Mutating a nanobody against a DUF5318 domain-containing protein

The target is a DUF5318 domain-containing protein from Actinomycetota: MSGDFSRSGNTSELASIDYLLAKKSLLREYKAGQIAKHELCDAHPDLIRAAKSIGMPSGELCEVCGSGDIVHVSYAFGPKLPSHGRCISGSDELARLRATVSQFTCYVVEVCPECHWNHLVRQF

The starting nanobody, numbered sequentially along its chain, is: QVQLQESGGGLVQPGGSLRLSCAASGDISNLYAMGWYRQSPGKQRELVATISNDGSTKHVYSVKGRFTISRENAKNAWYLQMNSLKPEDTGVYYCHARFLFNLRSWGQGTQVTVSS

A model of the two together, with the target as the first chain:
């Protein structure tokens, strides 16, 4: 909370951290042959299952395999949440979580369900 | 953002020992593996050793029995003990952190020179 006059409770625009530059840097290393594909395409099976069942389309193709459709999956982490994170299926669940859990961080992860590439997109 | 700082490099004679240190600053709660890499002149950077969050380690064949990676949890610090050093071990050594969701952080590197 900043001193702004209007607060809607949406903290994603005020406190979020974007990881696009980190992702592009990692992909440059891969394309230069400095990192193997299997080191990048290491999404946990639970993450892959979440991506296939509730992944939100991004409209972008996977830069690693060239054919998979990238989706976004969100996880909440915090003291009163499971240690492996709580998968968030939509904005209604996020709103309920904000109302009932005082401290958490939401991670938005991009996933290729085909080749299992994954990377953090942002957190808030 | 996590920042990594290496120390402990230097010039050493063949057969000597060095201990490299990597200190992490920032939030390491989602860290799942640390590694040491090295880059010799004119070569690509190569993996030397890794230690996973569960404490399991792997070392490349060329350093097995001579180098040991370890972790000191209380200080957020990692080490590479290098014994029986050879001229071919010469290079810049980098600490490398792997976090959930392919986030990675590299240190700036520390020079190790093994010369007779």
């Amino acid at each position: 909370m900043s001193g702004d006059f209007s607060r809607s409770g949406n903290t994603s625009e005020l406190a979020s951290i974007d990881y696009l530059l980190a992702k592009k840097s990692l992909l440059r290393e891969y394309k230069a042959g400095q990192i193997a594909k299997h080191e990048l395409c290491d999404a946990h099976p639970d993450l892959i299952r979440a991506a296939k069942s509730i992944g939100m389309p991004s409209g972008e193709l996977c830069e690693v395999c060239g054919s998979g459709d990238i989706v976004h999956v969100s996880y909440a982490f915090g003291p009163k949440l499971p240690s492996h994170g709580r998968c968030i299926s939509g904005s209604d669940e996020l709103a309920r979580l904000r109302a009932t859990v005082s401290q958490f961080t939401c991670y938005v992860v991009e996933v290729c369900p085909e080749c299992h590439w994954n990377h953090l997109v942002r957190q808030f | 953002q996590v920042q990594l700082q290496e120390s402990g490099g230097g010039l050493v004679q063949p057969g000597g020992s060095l201990r490299l240190s990597c200190a992490a600053s920032g939030d390491i709660s989602n860290l799942y593996a640390m590694g040491w890499y090295r880059q010799s002149p004119g070569k690509q950077r190569e993996l030397v050793a890794t230690i996973s969050n569960d404490g399991s380690t792997k070392h490349v064949y060329s350093v097995k029995g001579r180098f040991t990676i370890s972790r000191e949890n209380a200080k957020n610090a990692w080490y590479l003990q290098m014994n029986s050093l050879k001229p071919e071990d010469t290079g810049v050594y980098y600490c490398h952190a792997r976090f959930l969701f392919n986030l990675r952080s590299w240190g700036q590197g520390t020079q190790v020179t093994v010369s007779s």

All structures and outcomes here are a model's predictions, plausible but untested by experiment.

1. R104K, in the nanobody's CDR3 loop, gives a far poorer predicted binder than the starting design, which remains the working design. Arg104 lies against the target's Leu26 and hydrogen-bonds to the backbone of its Glu39, whereas the lysine candidate cannot be placed reliably. Since the positive charge is preserved, arginine's reach and flat guanidinium group probably matter.

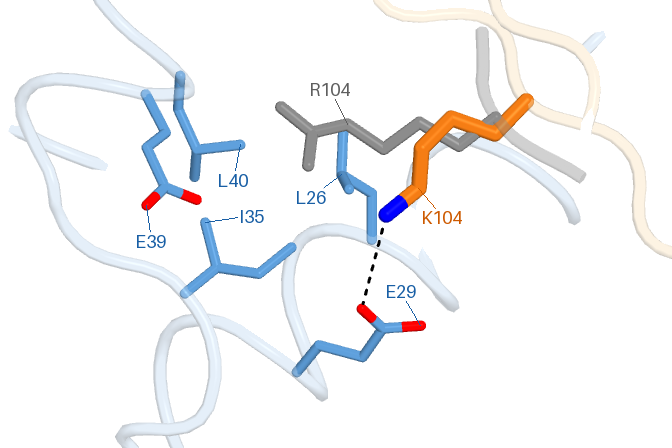
R104K near target Leu26, Glu39 and Leu40, with the old side chain gray, the new one orange and target residues blue. Each close-up shows one of several predicted models, with close polar atoms joined by dashes; the description keeps to bonds found in a majority of the models.

2. L103M, also in CDR3, leaves predicted binding about the same, and Leu103 stays. Leucine rests on the target's Tyr19 and Leu120. Methionine keeps these partners and also reaches target Ala22, to no evident benefit. Either greasy side chain seems able to cover this patch.

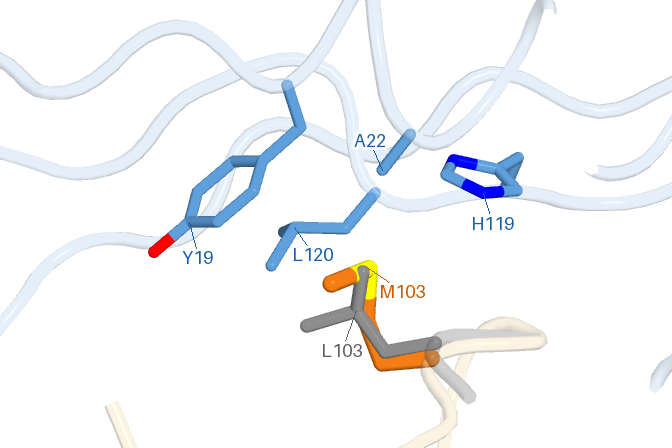
L103M beside target Tyr19, Ala22 and Leu120.

3. F101G, L103R and R104I together make a much poorer predicted binder and are discarded. No dependable binding arrangement emerges. The nanobody's Phe101 normally sits among target Leu47, Tyr107, Val109, His119 and Leu120, with a backbone-to-backbone hydrogen bond to Leu120. Glycine would vacate that largely hydrophobic site, but the simultaneous loss of Arg104 could itself explain the result.

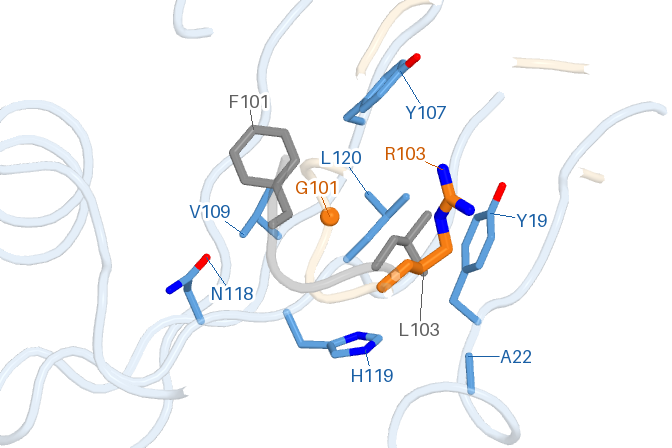
F101G and L103R, overlaid on the earlier pose, near target Tyr19, Tyr107, Val109 and Leu120.

4. With N102S and L103F, the candidate is a far poorer predicted binder and is set aside. Its position on the target is uncertain. The nanobody's Asn102 touches target Leu26 and His119 and hydrogen-bonds to the backbones of Leu40 and Asn118. Serine may be too short to bridge them, although the new ring at 103 could also be responsible.

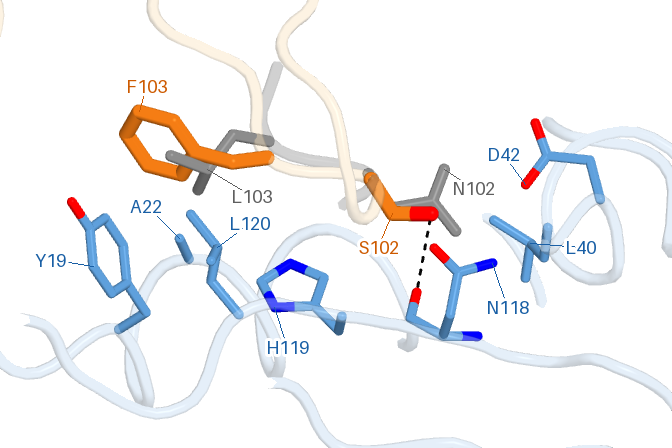
N102S and L103F near target Tyr19, Leu40, Asn118 and Leu120.

5. Combining Y32K in CDR1 with F101H and L103F yields a much poorer predicted binder, so the working design stands. The model finds no convincing fit. The nanobody's Tyr32 only grazes target Asp42, so it has little direct contact to lose. Histidine's smaller, more polar ring may suit the hydrophobic site at 101 badly, but the mutations cannot be judged separately.

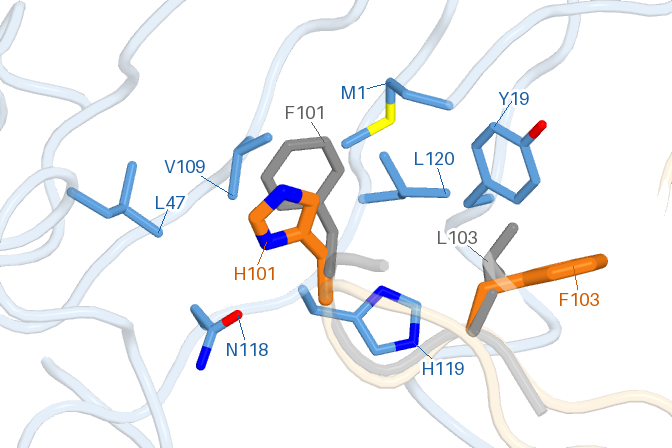
F101H and L103F near target Tyr19, Leu47, Val109 and Leu120.

6. L103K produces no appreciable change in predicted binding and is not adopted. Like leucine, lysine lies against target Tyr19 and Leu120. Its methylene chain presumably supplies the nonpolar contact while its charged tip stays in water, suggesting that this position is partly exposed.

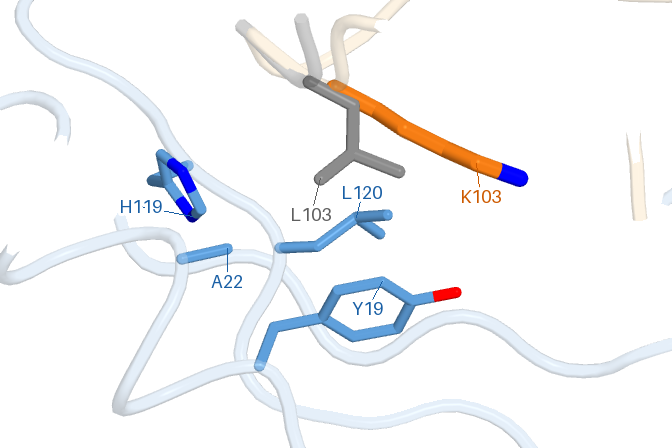
L103K beside target Tyr19 and Leu120.

7. R98K with N102D, both in CDR3, is a far poorer predicted binder and is dropped. The complex has no well-defined arrangement. In the working design, Arg98 forms a salt bridge with target Asp42 and a hydrogen bond to the Glu39 backbone, a pairing lysine may struggle to reproduce. Aspartate at 102 lacks asparagine's hydrogen-bond donor and brings negative charge toward an acidic stretch of the target. Either mutation could be costly.

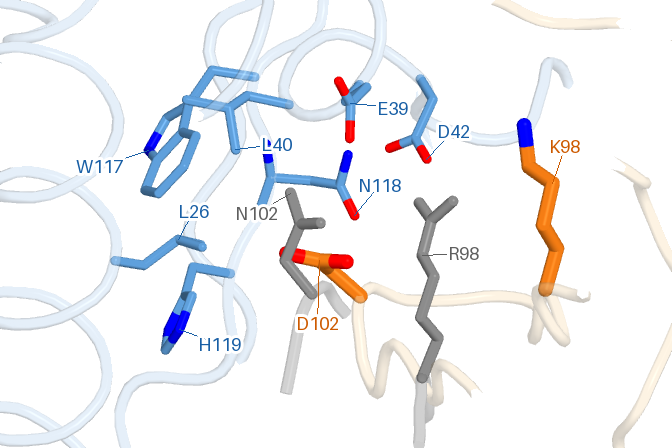
R98K and N102D near target Glu39, Leu40, Asp42 and Asn118.

8. N30D, L100I and L103I leave the candidate about level in predicted binding, and none is kept. In CDR1, Asn30 touches and hydrogen-bonds to target Tyr107, while aspartate makes no lasting contact. The isoleucines retain the leucines' partners: target Phe77 for position 100, and Tyr19 and Leu120 for 103. The Asn30 bond thus appears dispensable, and the altered branching tolerable.

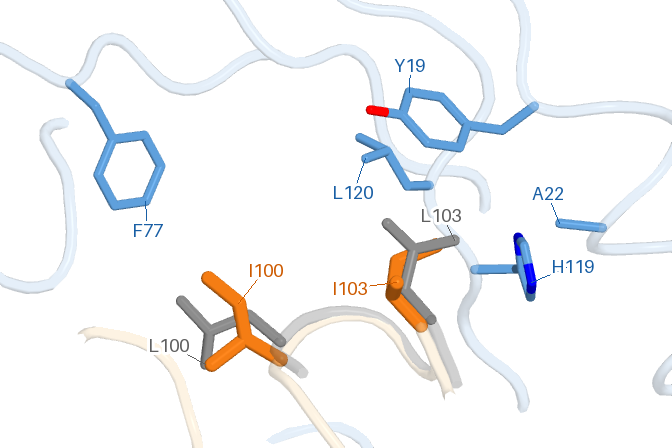
L100I and L103I near target Phe77, Tyr19 and Leu120.

9. The pair N102L and L103W makes a poorer predicted binder and is not retained. The nanobody shifts on the target. Leu102, whose side chain cannot hydrogen-bond, moves to target Tyr75, Phe77, Tyr107 and Val109, while Trp103 meets target Tyr107 and Leu120. The nanobody's Phe101 loses Tyr107 and Val109, and its Asn30 loses the bond to Tyr107. New contacts from nanobody Gln1 to target Tyr19, and from nanobody Tyr37 to target Glu39, apparently do not compensate.

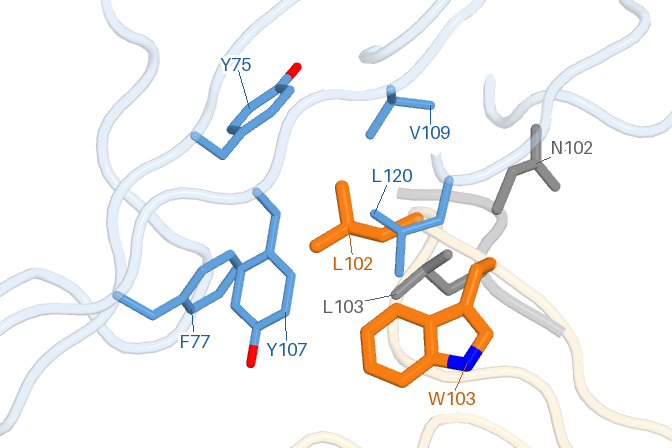
N102L and L103W, with the old binder overlaid on the new pose, near target Tyr75, Phe77, Tyr107 and Leu120.

10. S29W, M34V and F101W give a better predicted binder, which becomes the working design. In CDR1, Ser29 has no persistent partner, but Trp29 reaches target Phe77 and Tyr107. Trp101 gives up target Leu47 and gains Phe77, preserving phenylalanine's other contacts and the backbone bond to Leu120. Position 34 stays off the interface, and the nanobody's Asn30 loses its bond to Tyr107. Broader aromatic coverage of the target's strands plausibly explains the gain, though neither tryptophan is tried alone.

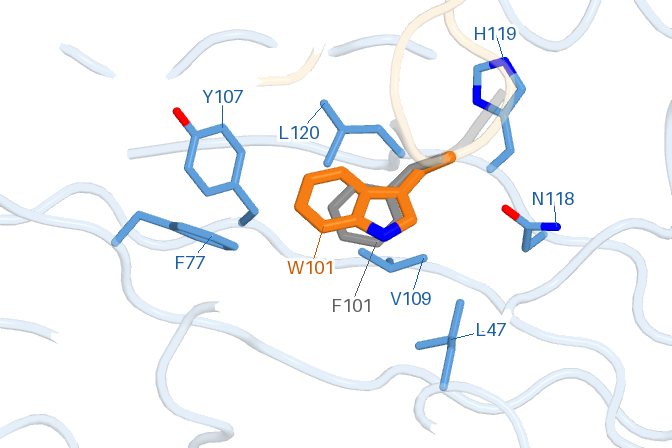
F101W among target Leu47, Phe77, Tyr107, Val109 and Leu120.

11. R98W and L103G result in a far poorer predicted binder, and both are rejected. The model cannot settle on a placement. Tryptophan cannot replace Arg98's salt bridge to target Asp42, and glycine has no side chain to cover target Tyr19 and Leu120. Both losses may contribute.

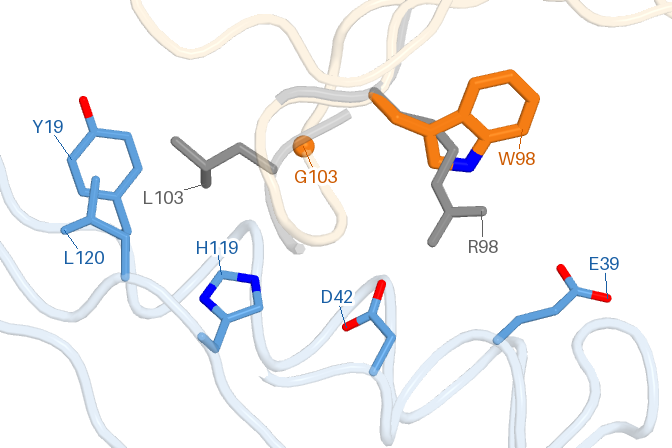
R98W and L103G, overlaid on the earlier pose, near target Glu39, Asp42, Tyr19 and Leu120.

12. A much poorer predicted binder comes from R98Y, N102Q and L103N, leaving the working design unchanged. Its docking is unreliable. Tyrosine removes the charge facing target Asp42, and asparagine puts a short polar group at the Tyr19 and Leu120 patch. Glutamine preserves the amide at 102, but its extra length may misalign the bonds to the target backbone. The individual effects remain unknown.

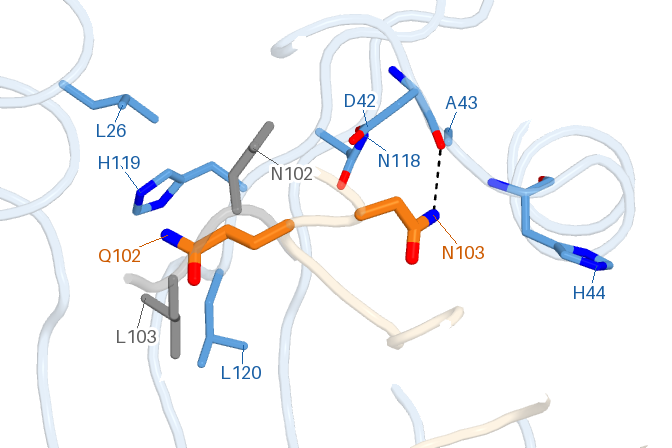
N102Q and L103N near target Leu26, Asn118, His119 and Leu120.

13. Y32A, N102D and L103F make a far poorer predicted binder and go no further. No clear binding mode is found. Alanine removes the hydrogen bond that the nanobody's Tyr32 now makes to target Asp42, and aspartate again replaces the amide facing the target backbone. N102D and L103F each recur in candidates predicted to bind poorly, but always with other mutations, so suspicion falls short of proof.

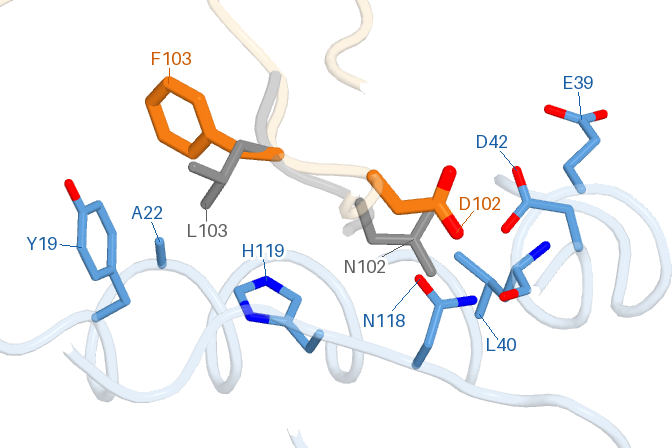
N102D and L103F, overlaid on the earlier pose, near target Tyr19, Leu40, Asp42 and Asn118.

14. With Y32L and L103I, the candidate is a better predicted binder, and both are carried forward. Ile103 keeps target Tyr19 and Leu120 as partners. Leu32 loses tyrosine's bond to target Asp42 without finding a stable replacement, and the nanobody's Arg98 loses its bond to the Glu39 backbone. These contacts do not explain the improvement, but they suggest that neither hydrogen bond is essential.

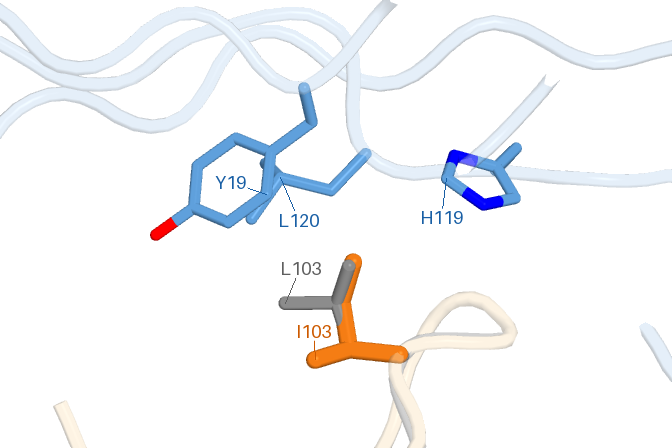
L103I beside target Tyr19, His119 and Leu120.

15. N30G on its own yields a better predicted binder and joins the working design. Asn30 has no consistent target contact by now, and glycine merely brushes target Phe5. The gains lie nearby: the nanobody's Asp27 forms a salt bridge with target Arg7, and its Trp29 rests against Phe5 and hydrogen-bonds to that residue's backbone. Glycine's small size or backbone freedom probably lets CDR1 engage the target's N-terminal loop.

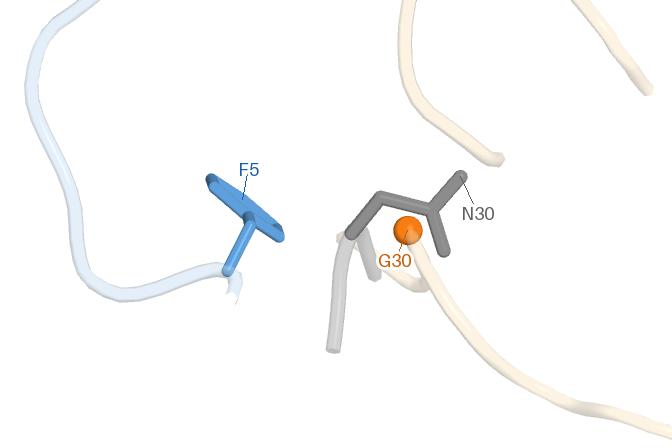
N30G beside target Phe5.

16. G30Y, L32F and R104Y produce a far poorer predicted binder and are not taken up. Tyr30 reaches target Tyr107, but the nanobody's Asp27 and Trp29 lose their hold on target Arg7 and Phe5. Leu32, which also touches Phe5 in the working design, gives way to a phenylalanine with no regular partner. Tyr104 only skims target Leu26 and lacks arginine's bond to the Glu39 backbone. Both CDR1 and CDR3 lose contacts, so the cost cannot be assigned to a single mutation.

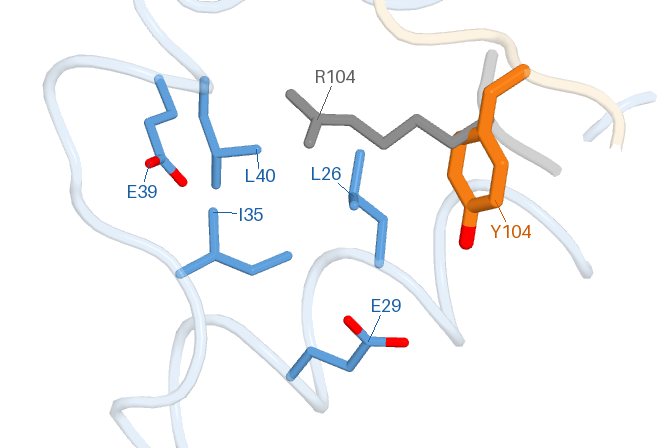
R104Y near target Leu26, Glu39 and Leu40.

The best design is candidate 15, which carries S29W, N30G, Y32L, M34V, F101W and L103I. It is a far better predicted binder than the starting nanobody, and its interface is modelled with confidence. Its sequence is: QVQLQESGGGLVQPGGSLRLSCAASGDIWGLLAVGWYRQSPGKQRELVATISNDGSTKHVYSVKGRFTISRENAKNAWYLQMNSLKPEDTGVYYCHARFLWNIRSWGQGTQVTVSS

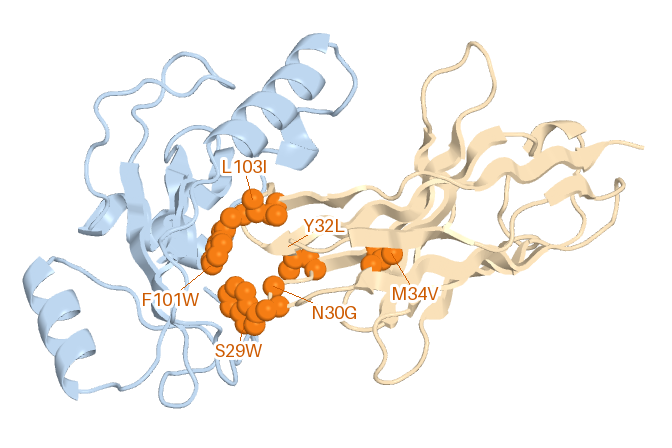
The final complex, with the target pale blue, the nanobody pale orange and side chains that differ from the start as orange spheres.

The predictions favor a CDR3 that combines hydrophobic coverage with well-placed polar groups. Nanobody position 101 suits a large aromatic residue against target Phe77, Tyr107, Val109, His119 and Leu120, with its backbone bonded to Leu120. Around it, the favored residues are Arg98 opposite target Asp42, Asn102 bridging the target's Leu40 and Asn118 backbones, and Arg104 against target Leu26 and the Glu39 backbone. Position 103 is more permissive, accepting leucine, isoleucine, methionine or lysine over target Tyr19 and Leu120.

In CDR1, the predictions favor tryptophan at 29, spanning target Phe5, Arg7, Phe77 and Tyr107, with glycine beside it at 30. Asp27 pairs with target Arg7, while the nanobody's Leu32 and Leu100 add nonpolar contact with Phe5.

The clearest mutation to avoid is replacement of Arg104, where even lysine is predicted to be very costly. The predictions also discourage replacing Arg98 or Asn102, making 101 small or polar, and adding rings at 30 or 103, although that evidence comes only from combined mutations.